This site poses a problem of mixed chemistry: leucine, isoleucine and aromatic side chains lie among acidic and basic ones, on strands bordered by loops. A binder has to cover the greasy surface while accommodating the charges around it.

The target is a LytTR family transcriptional regulator from a Flavobacteriales bacterium: MQPIFIHTGKHFQRLELSEVLWVEALKDYILLYTNDTRYIVNRTMKEIEKKLMPYNFCRVHRSFIVNMSHISAIHSTSLMLGDQKEIPIGKMYRELLLDRVKKL

The starting design is a helical minibinder of 77 residues: SLFDVDFSKMNPDEARSELDEIINRLIDRAKRESGKEVIRELRAEASSYSSPEVRDLLNKLIDALSDYLKKYEEDDD

All structures and outcomes here are computed predictions, judged at the interface, and none is measured. Each design is compared with the working design, the best so far, and only an improvement is carried forward. Substitutions are always in the binder.

## Design 1: I27R

Problem: Binder I27, in helix 1, packs against target L31 and R38. With I27R, is the predicted complex more or less stable?

Solution: Less stable. The binder can no longer be placed reliably, probably because a positive charge replaces nonpolar packing beside the target's own arginine.

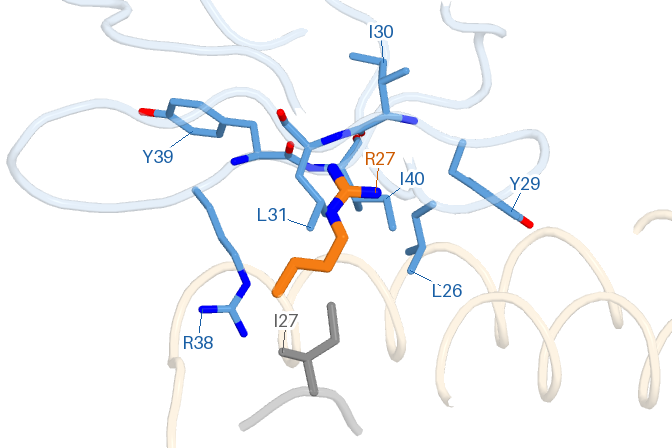
I27R laid onto the earlier pose, with the old side chain gray, the new one orange, and target residues including L31 and R38 blue. Each close-up shows one of several predicted models, with close polar atoms joined by dashes; the discussion ignores those that don't recur across predictions.

## Design 2: E21K+K60H

Problem: Binder E21 packs on target K10 and hydrogen-bonds to its backbone, while K60, in helix 3, has no steady contact. True or false: E21K+K60H changes predicted binding very little.

Solution: False; it deteriorates, and the pose becomes uncertain. Repulsion between K21 and target K10 is plausible, but neither substitution is tested alone.

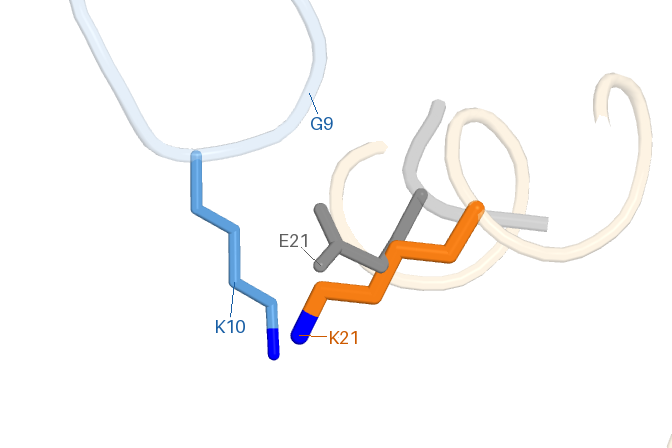
E21K laid onto the earlier pose, near target G9 and K10.

## Design 3: E21D+L65Y

Problem: Binder E21 lies against target K10, and L65, in helix 3, only grazes target L26. If we introduce E21D+L65Y, does predicted binding go down?

Solution: Yes, it drops, and no dependable pose emerges. The shorter aspartate may fall short of K10, or the tyrosine may crowd its neighbors.

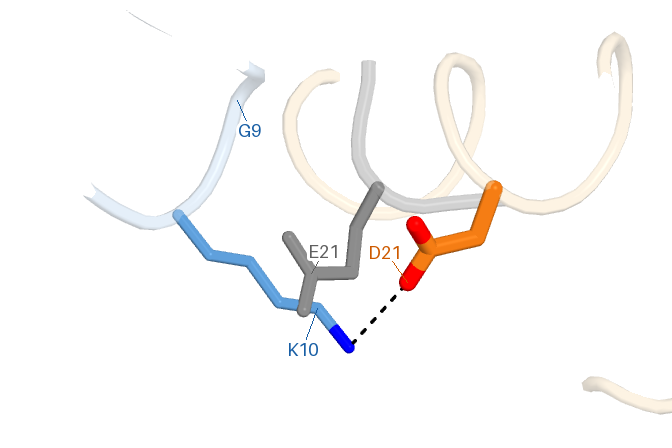
E21D near target G9 and K10.

## Design 4: Y68L

Problem: Binder Y68, in helix 3, packs against target E24, L26 and L31 and hydrogen-bonds to Y33. Does Y68L make the modelled complex more or less stable?

Solution: Less stable, with the binder's placement in doubt. Leucine lacks both the broad ring and the hydroxyl, so nonpolar character alone seems insufficient here.

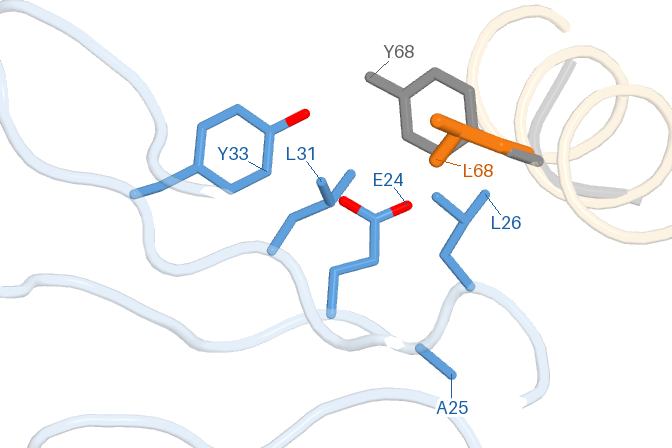
Y68L laid onto the earlier pose, among target E24, L26, L31 and Y33.

## Design 5: R16S+L19F

Problem: In helix 1, binder R16 brushes target Y29 and L19 has no steady contact. True or false: R16S+L19F changes predicted binding very little.

Solution: True, so the working design stays. S16 still only brushes Y29. Binder F19 and I23 now pack on that ring, but D20 lets go of it and bonds to the target G9 backbone, while E21 stops packing on K10. Gains and losses may cancel.

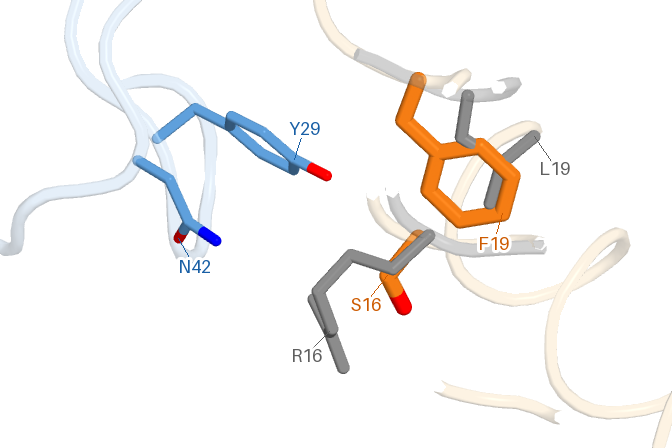
R16S+L19F near target Y29 and N42.

## Design 6: K60R

Problem: Binder K60 makes no lasting contact with the target. If we introduce K60R, does predicted binding go down?

Solution: No, it holds steady, and K60 stays. R60 forms a salt bridge with target D28, and binder I23 shifts from target L26 to Y29. A peripheral ion pair may add little because water competes for both charges.

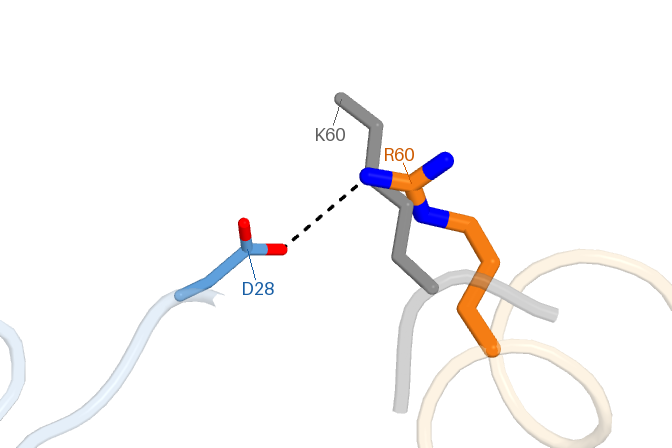
R60 of the K60R design beside target D28.

## Design 7: K71Y

Problem: Binder K71, in helix 3, forms a salt bridge with target E24 and a hydrogen bond to the A25 backbone. With K71Y, is the predicted complex more or less stable?

Solution: Less stable, and the model settles on no clear arrangement. Tyrosine cannot supply the positive charge that E24 probably favors.

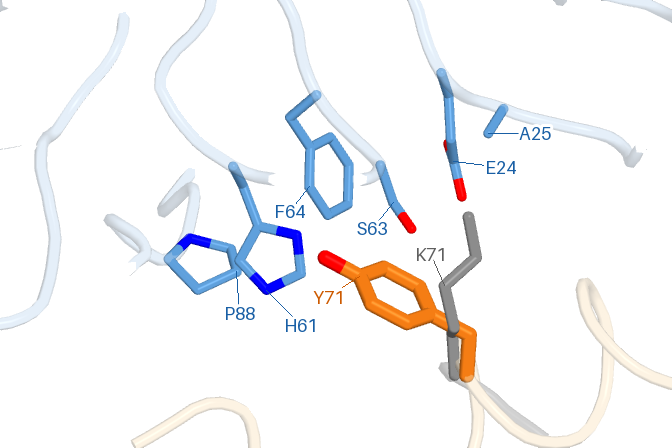
K71Y laid onto the earlier pose, near target E24, A25 and F64.

## Design 8: L65I

Problem: Binder L65 makes only glancing contact with target L26. True or false: L65I changes predicted binding very little.

Solution: True, and L65 stays. I65 has no steady contact. Binder E18 gains packing on target K10, while I23, N24 and I27 each lose some contact. Position 65 appears marginal to the interface.

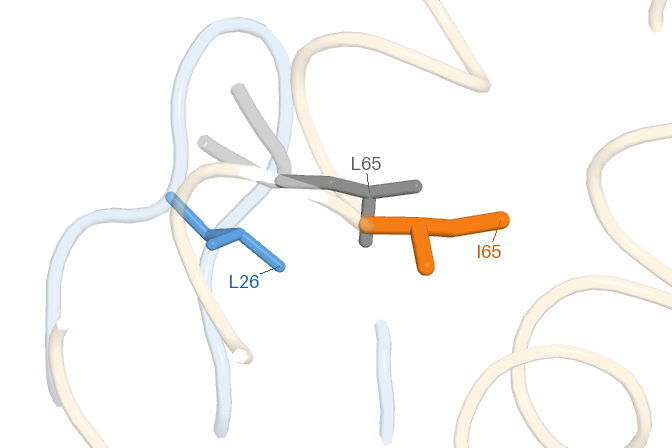
L65I near target L26.

## Design 9: I27L+Y68L

Problem: Binder I27 packs on target L31 and R38, while Y68 contacts target E24, L26, L31 and Y33. If we introduce I27L+Y68L, does predicted binding go down?

Solution: Yes, it drops, leaving the pose unresolved. Y68L does this alone, so we learn only that I27L does not rescue it.

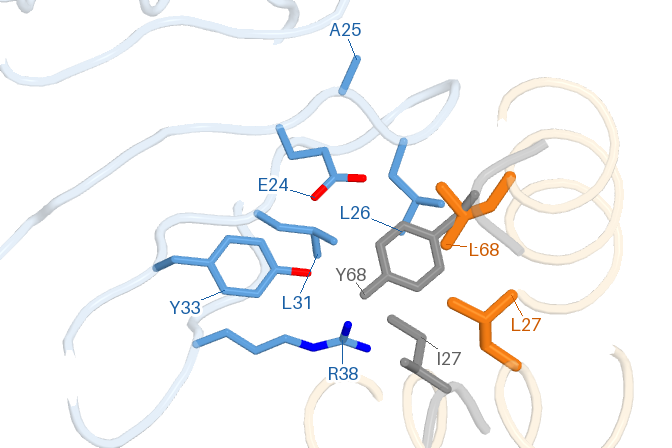
I27L+Y68L near target L26, L31, Y33 and R38.

## Design 10: L65V

Problem: Binder L65 sits at the fringe of target L26. Does L65V make the modelled complex more or less stable?

Solution: About equally stable, so it is not kept. V65 has no steady contact, and the pose shifts: binder D20 gains contact with target N42 and E21 with G9, while some contacts with L26, Y29 and R38 disappear. Again, L65 seems to contribute little directly.

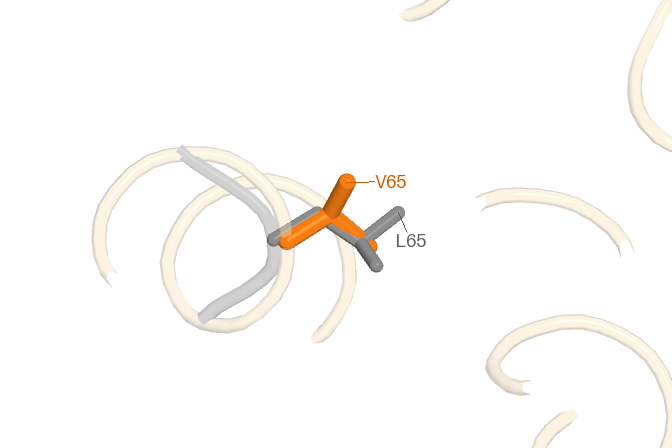
L65V with the old binder laid onto the new pose and no target residue close enough to draw.

## Design 11: E18N

Problem: Binder E18, in helix 1, forms a salt bridge with target K10. True or false: E18N changes predicted binding very little.

Solution: False; it deteriorates, and the docking becomes unreliable. Asparagine is shorter and neutral, which suggests that the ion pair helps position this end of the helix.

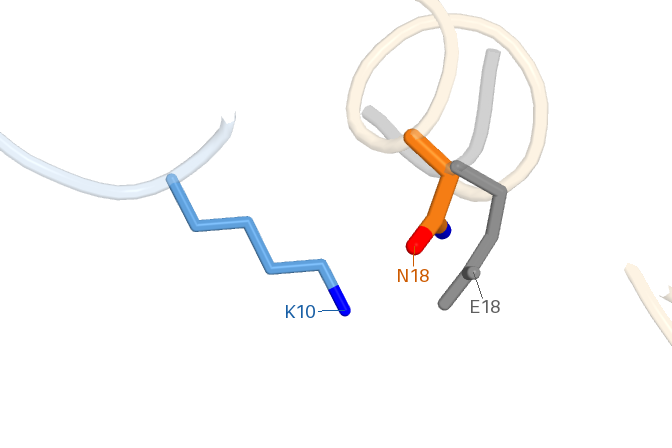
E18N laid onto the earlier pose, beside target K10.

## Design 12: K71R

Problem: Binder K71 pairs with target E24 and bonds to the A25 backbone. If we introduce K71R, does predicted binding go down?

Solution: No, it goes up, and K71R joins the working design. R71 keeps both interactions and adds packing on target E24 and F64. Its flat guanidinium group probably helps by offering extra surface while retaining the charge that tyrosine lacks.

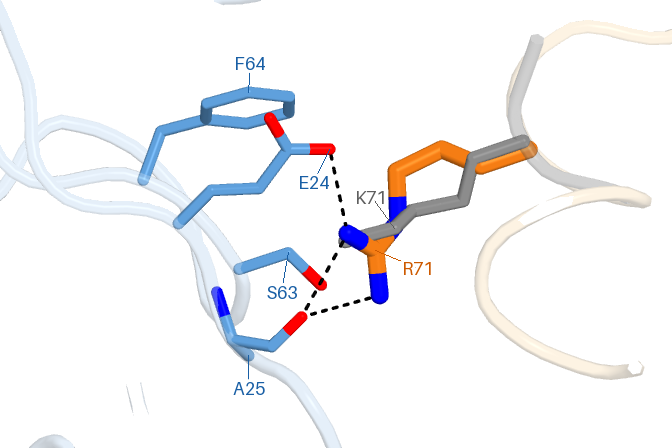
K71R near target E24, A25, S63 and F64.

## Design 13: D20V+E37A

Problem: Binder D20, in helix 1, now packs on target G9, while E37, in helix 2, has no steady contact. With D20V+E37A, is the predicted complex more or less stable?

Solution: More stable, and both are carried forward. V20 packs on target T8, G9, Y29 and I40, and binder S17 gains a hydrogen bond to the G9 backbone. A37 remains out of contact. Valine plausibly suits this partly nonpolar niche better than a carboxylate, though the pair shares the credit.

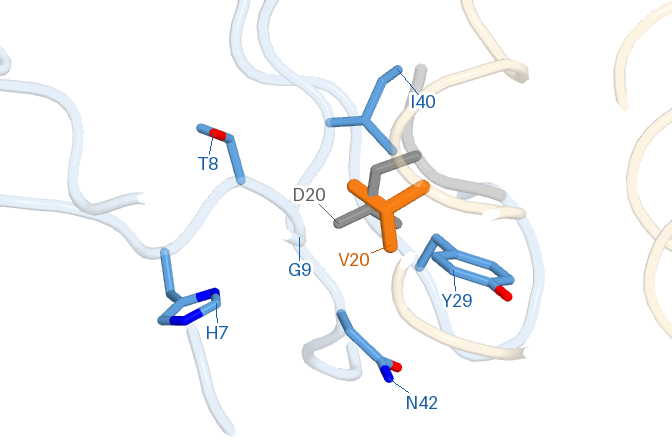
D20V among target T8, G9, Y29 and I40.

## Design 14: L19I

Problem: Binder L19 now touches target Y29 only lightly. True or false: L19I changes predicted binding very little.

Solution: False; it improves, and L19I enters the working design. I19 packs on Y29. The two side chains are isomers, so the gain probably comes from shape, with isoleucine's branching better placed to meet the ring.

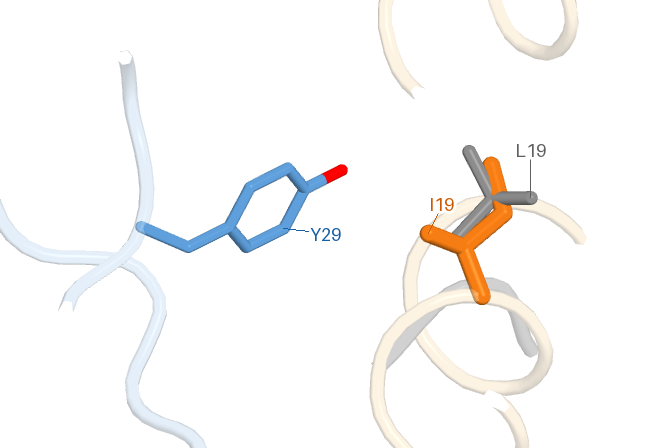
L19I beside target Y29.

## Design 15: I19Y

Problem: Binder I19 rests against target Y29. If we introduce I19Y, does predicted binding go down?

Solution: Yes, it drops sharply, and I19 stays. Y19 still packs on Y29, and binder E21 gains a salt bridge with target K10. However, V20 loses target G9 and Y29, and I23 loses Y29 too. The ring may displace its neighbors, as F19 may have displaced D20 in design 5, where other changes could have masked the cost.

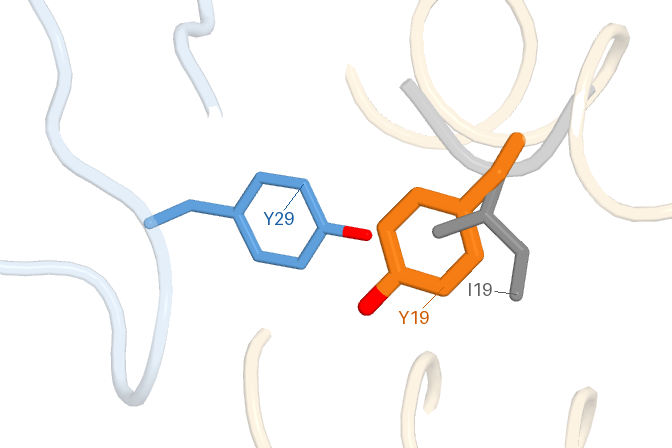
I19Y beside target Y29.

## Design 16: Y49A

Problem: Binder Y49 lies in a loop, with no steady target contact. Does Y49A make the modelled complex more or less stable?

Solution: More stable, so Y49A is kept. A49 is also out of contact, and binder D67 loses its salt bridge with target K27. The contacts do not explain the gain.

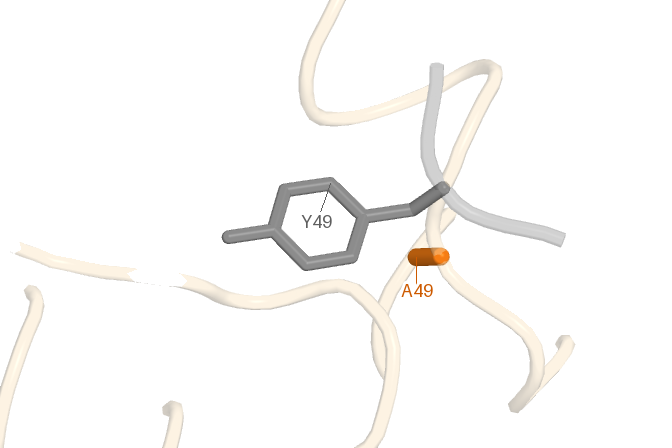
Y49A, with no target residue close enough to draw.

## Design 17: N24G

Problem: Binder N24, in helix 1, hydrogen-bonds with target R38 through both side chain and backbone, and packs on R38 and I40. True or false: N24G changes predicted binding very little.

Solution: True, and N24 stays. G24 retains only the backbone bond. Binder I27 stops packing on R38, and Y68 loses its bond to target Y33, but binder K31 is no longer near the like charge of R38. That relief may offset some losses, or the amide's bonds may merely repay the cost of shedding water.

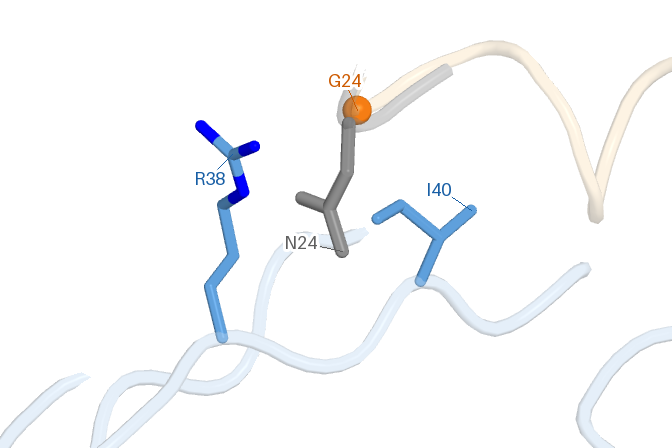
N24G near target R38 and I40.

## Design 18: E21Q

Problem: Binder E21 now only packs against target K10. If we introduce E21Q, does predicted binding go down?

Solution: No, it holds steady, so E21 stays. Q21 keeps the packing and bonds to the target T8 backbone, while binder S17 gains packing on G9. A negative charge seems unnecessary here.

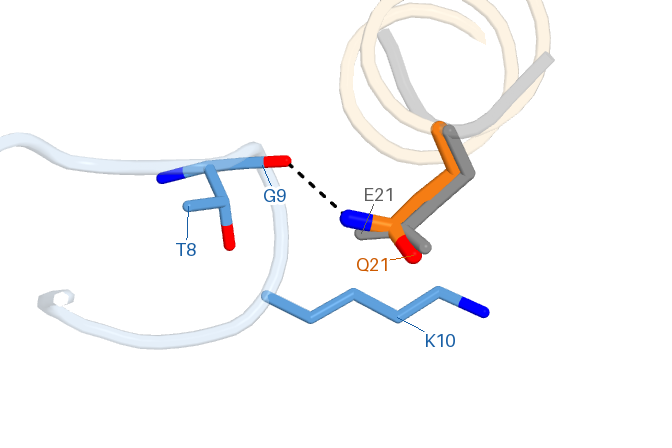
E21Q near target T8, G9 and K10.

## Design 19: D28R

Problem: Binder D28, in helix 1, forms a salt bridge with target R38. With D28R, is the predicted complex more or less stable?

Solution: Much less stable, with no trustworthy pose, so D28 stays. The reversal likely turns attraction into repulsion where binder K31 already brings positive charge near R38.

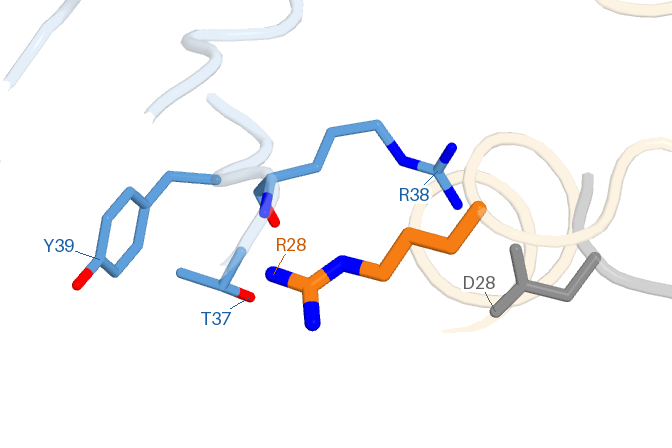
D28R laid onto the earlier pose, near target T37, R38 and Y39.

## What this target wants

The best design is design 16, carrying L19I+D20V+E37A+Y49A+K71R: SLFDVDFSKMNPDEARSEIVEIINRLIDRAKRESGKAVIRELRAEASSASSPEVRDLLNKLIDALSDYLKRYEEDDD

Its modelled interface is confident, and its predicted binding is far better than at the start.

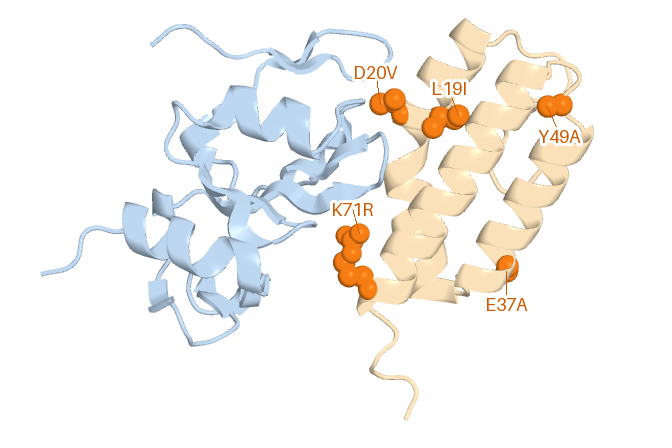
The final complex, with the target pale blue, the binder pale orange and side chains that differ from the start as orange spheres.

The predictions favor compact, branched nonpolar side chains along helix 1. Binder I19, V20, I23 and I27 together cover target L26, Y29, L31 and I40. Acids flank this strip, with binder E18 facing target K10 and D28 facing R38. On helix 3, the models favor tyrosine at 68, spanning target E24, L26 and L31, and arginine at 71, pairing with E24 and packing on F64. Binder D63, A64, D67 and Y72 complete the contact around target E24, L26 and K27, but are untested.

There is room for glutamine at binder position 21, glycine at 24, arginine at 60, and isoleucine or valine at 65, although none brings a predicted gain. The predictions argue against arginine at 27 or 28, tyrosine at 19 or 71, leucine at 68 and asparagine at 18. They also suggest judging each new contact together with whatever its neighbors lose.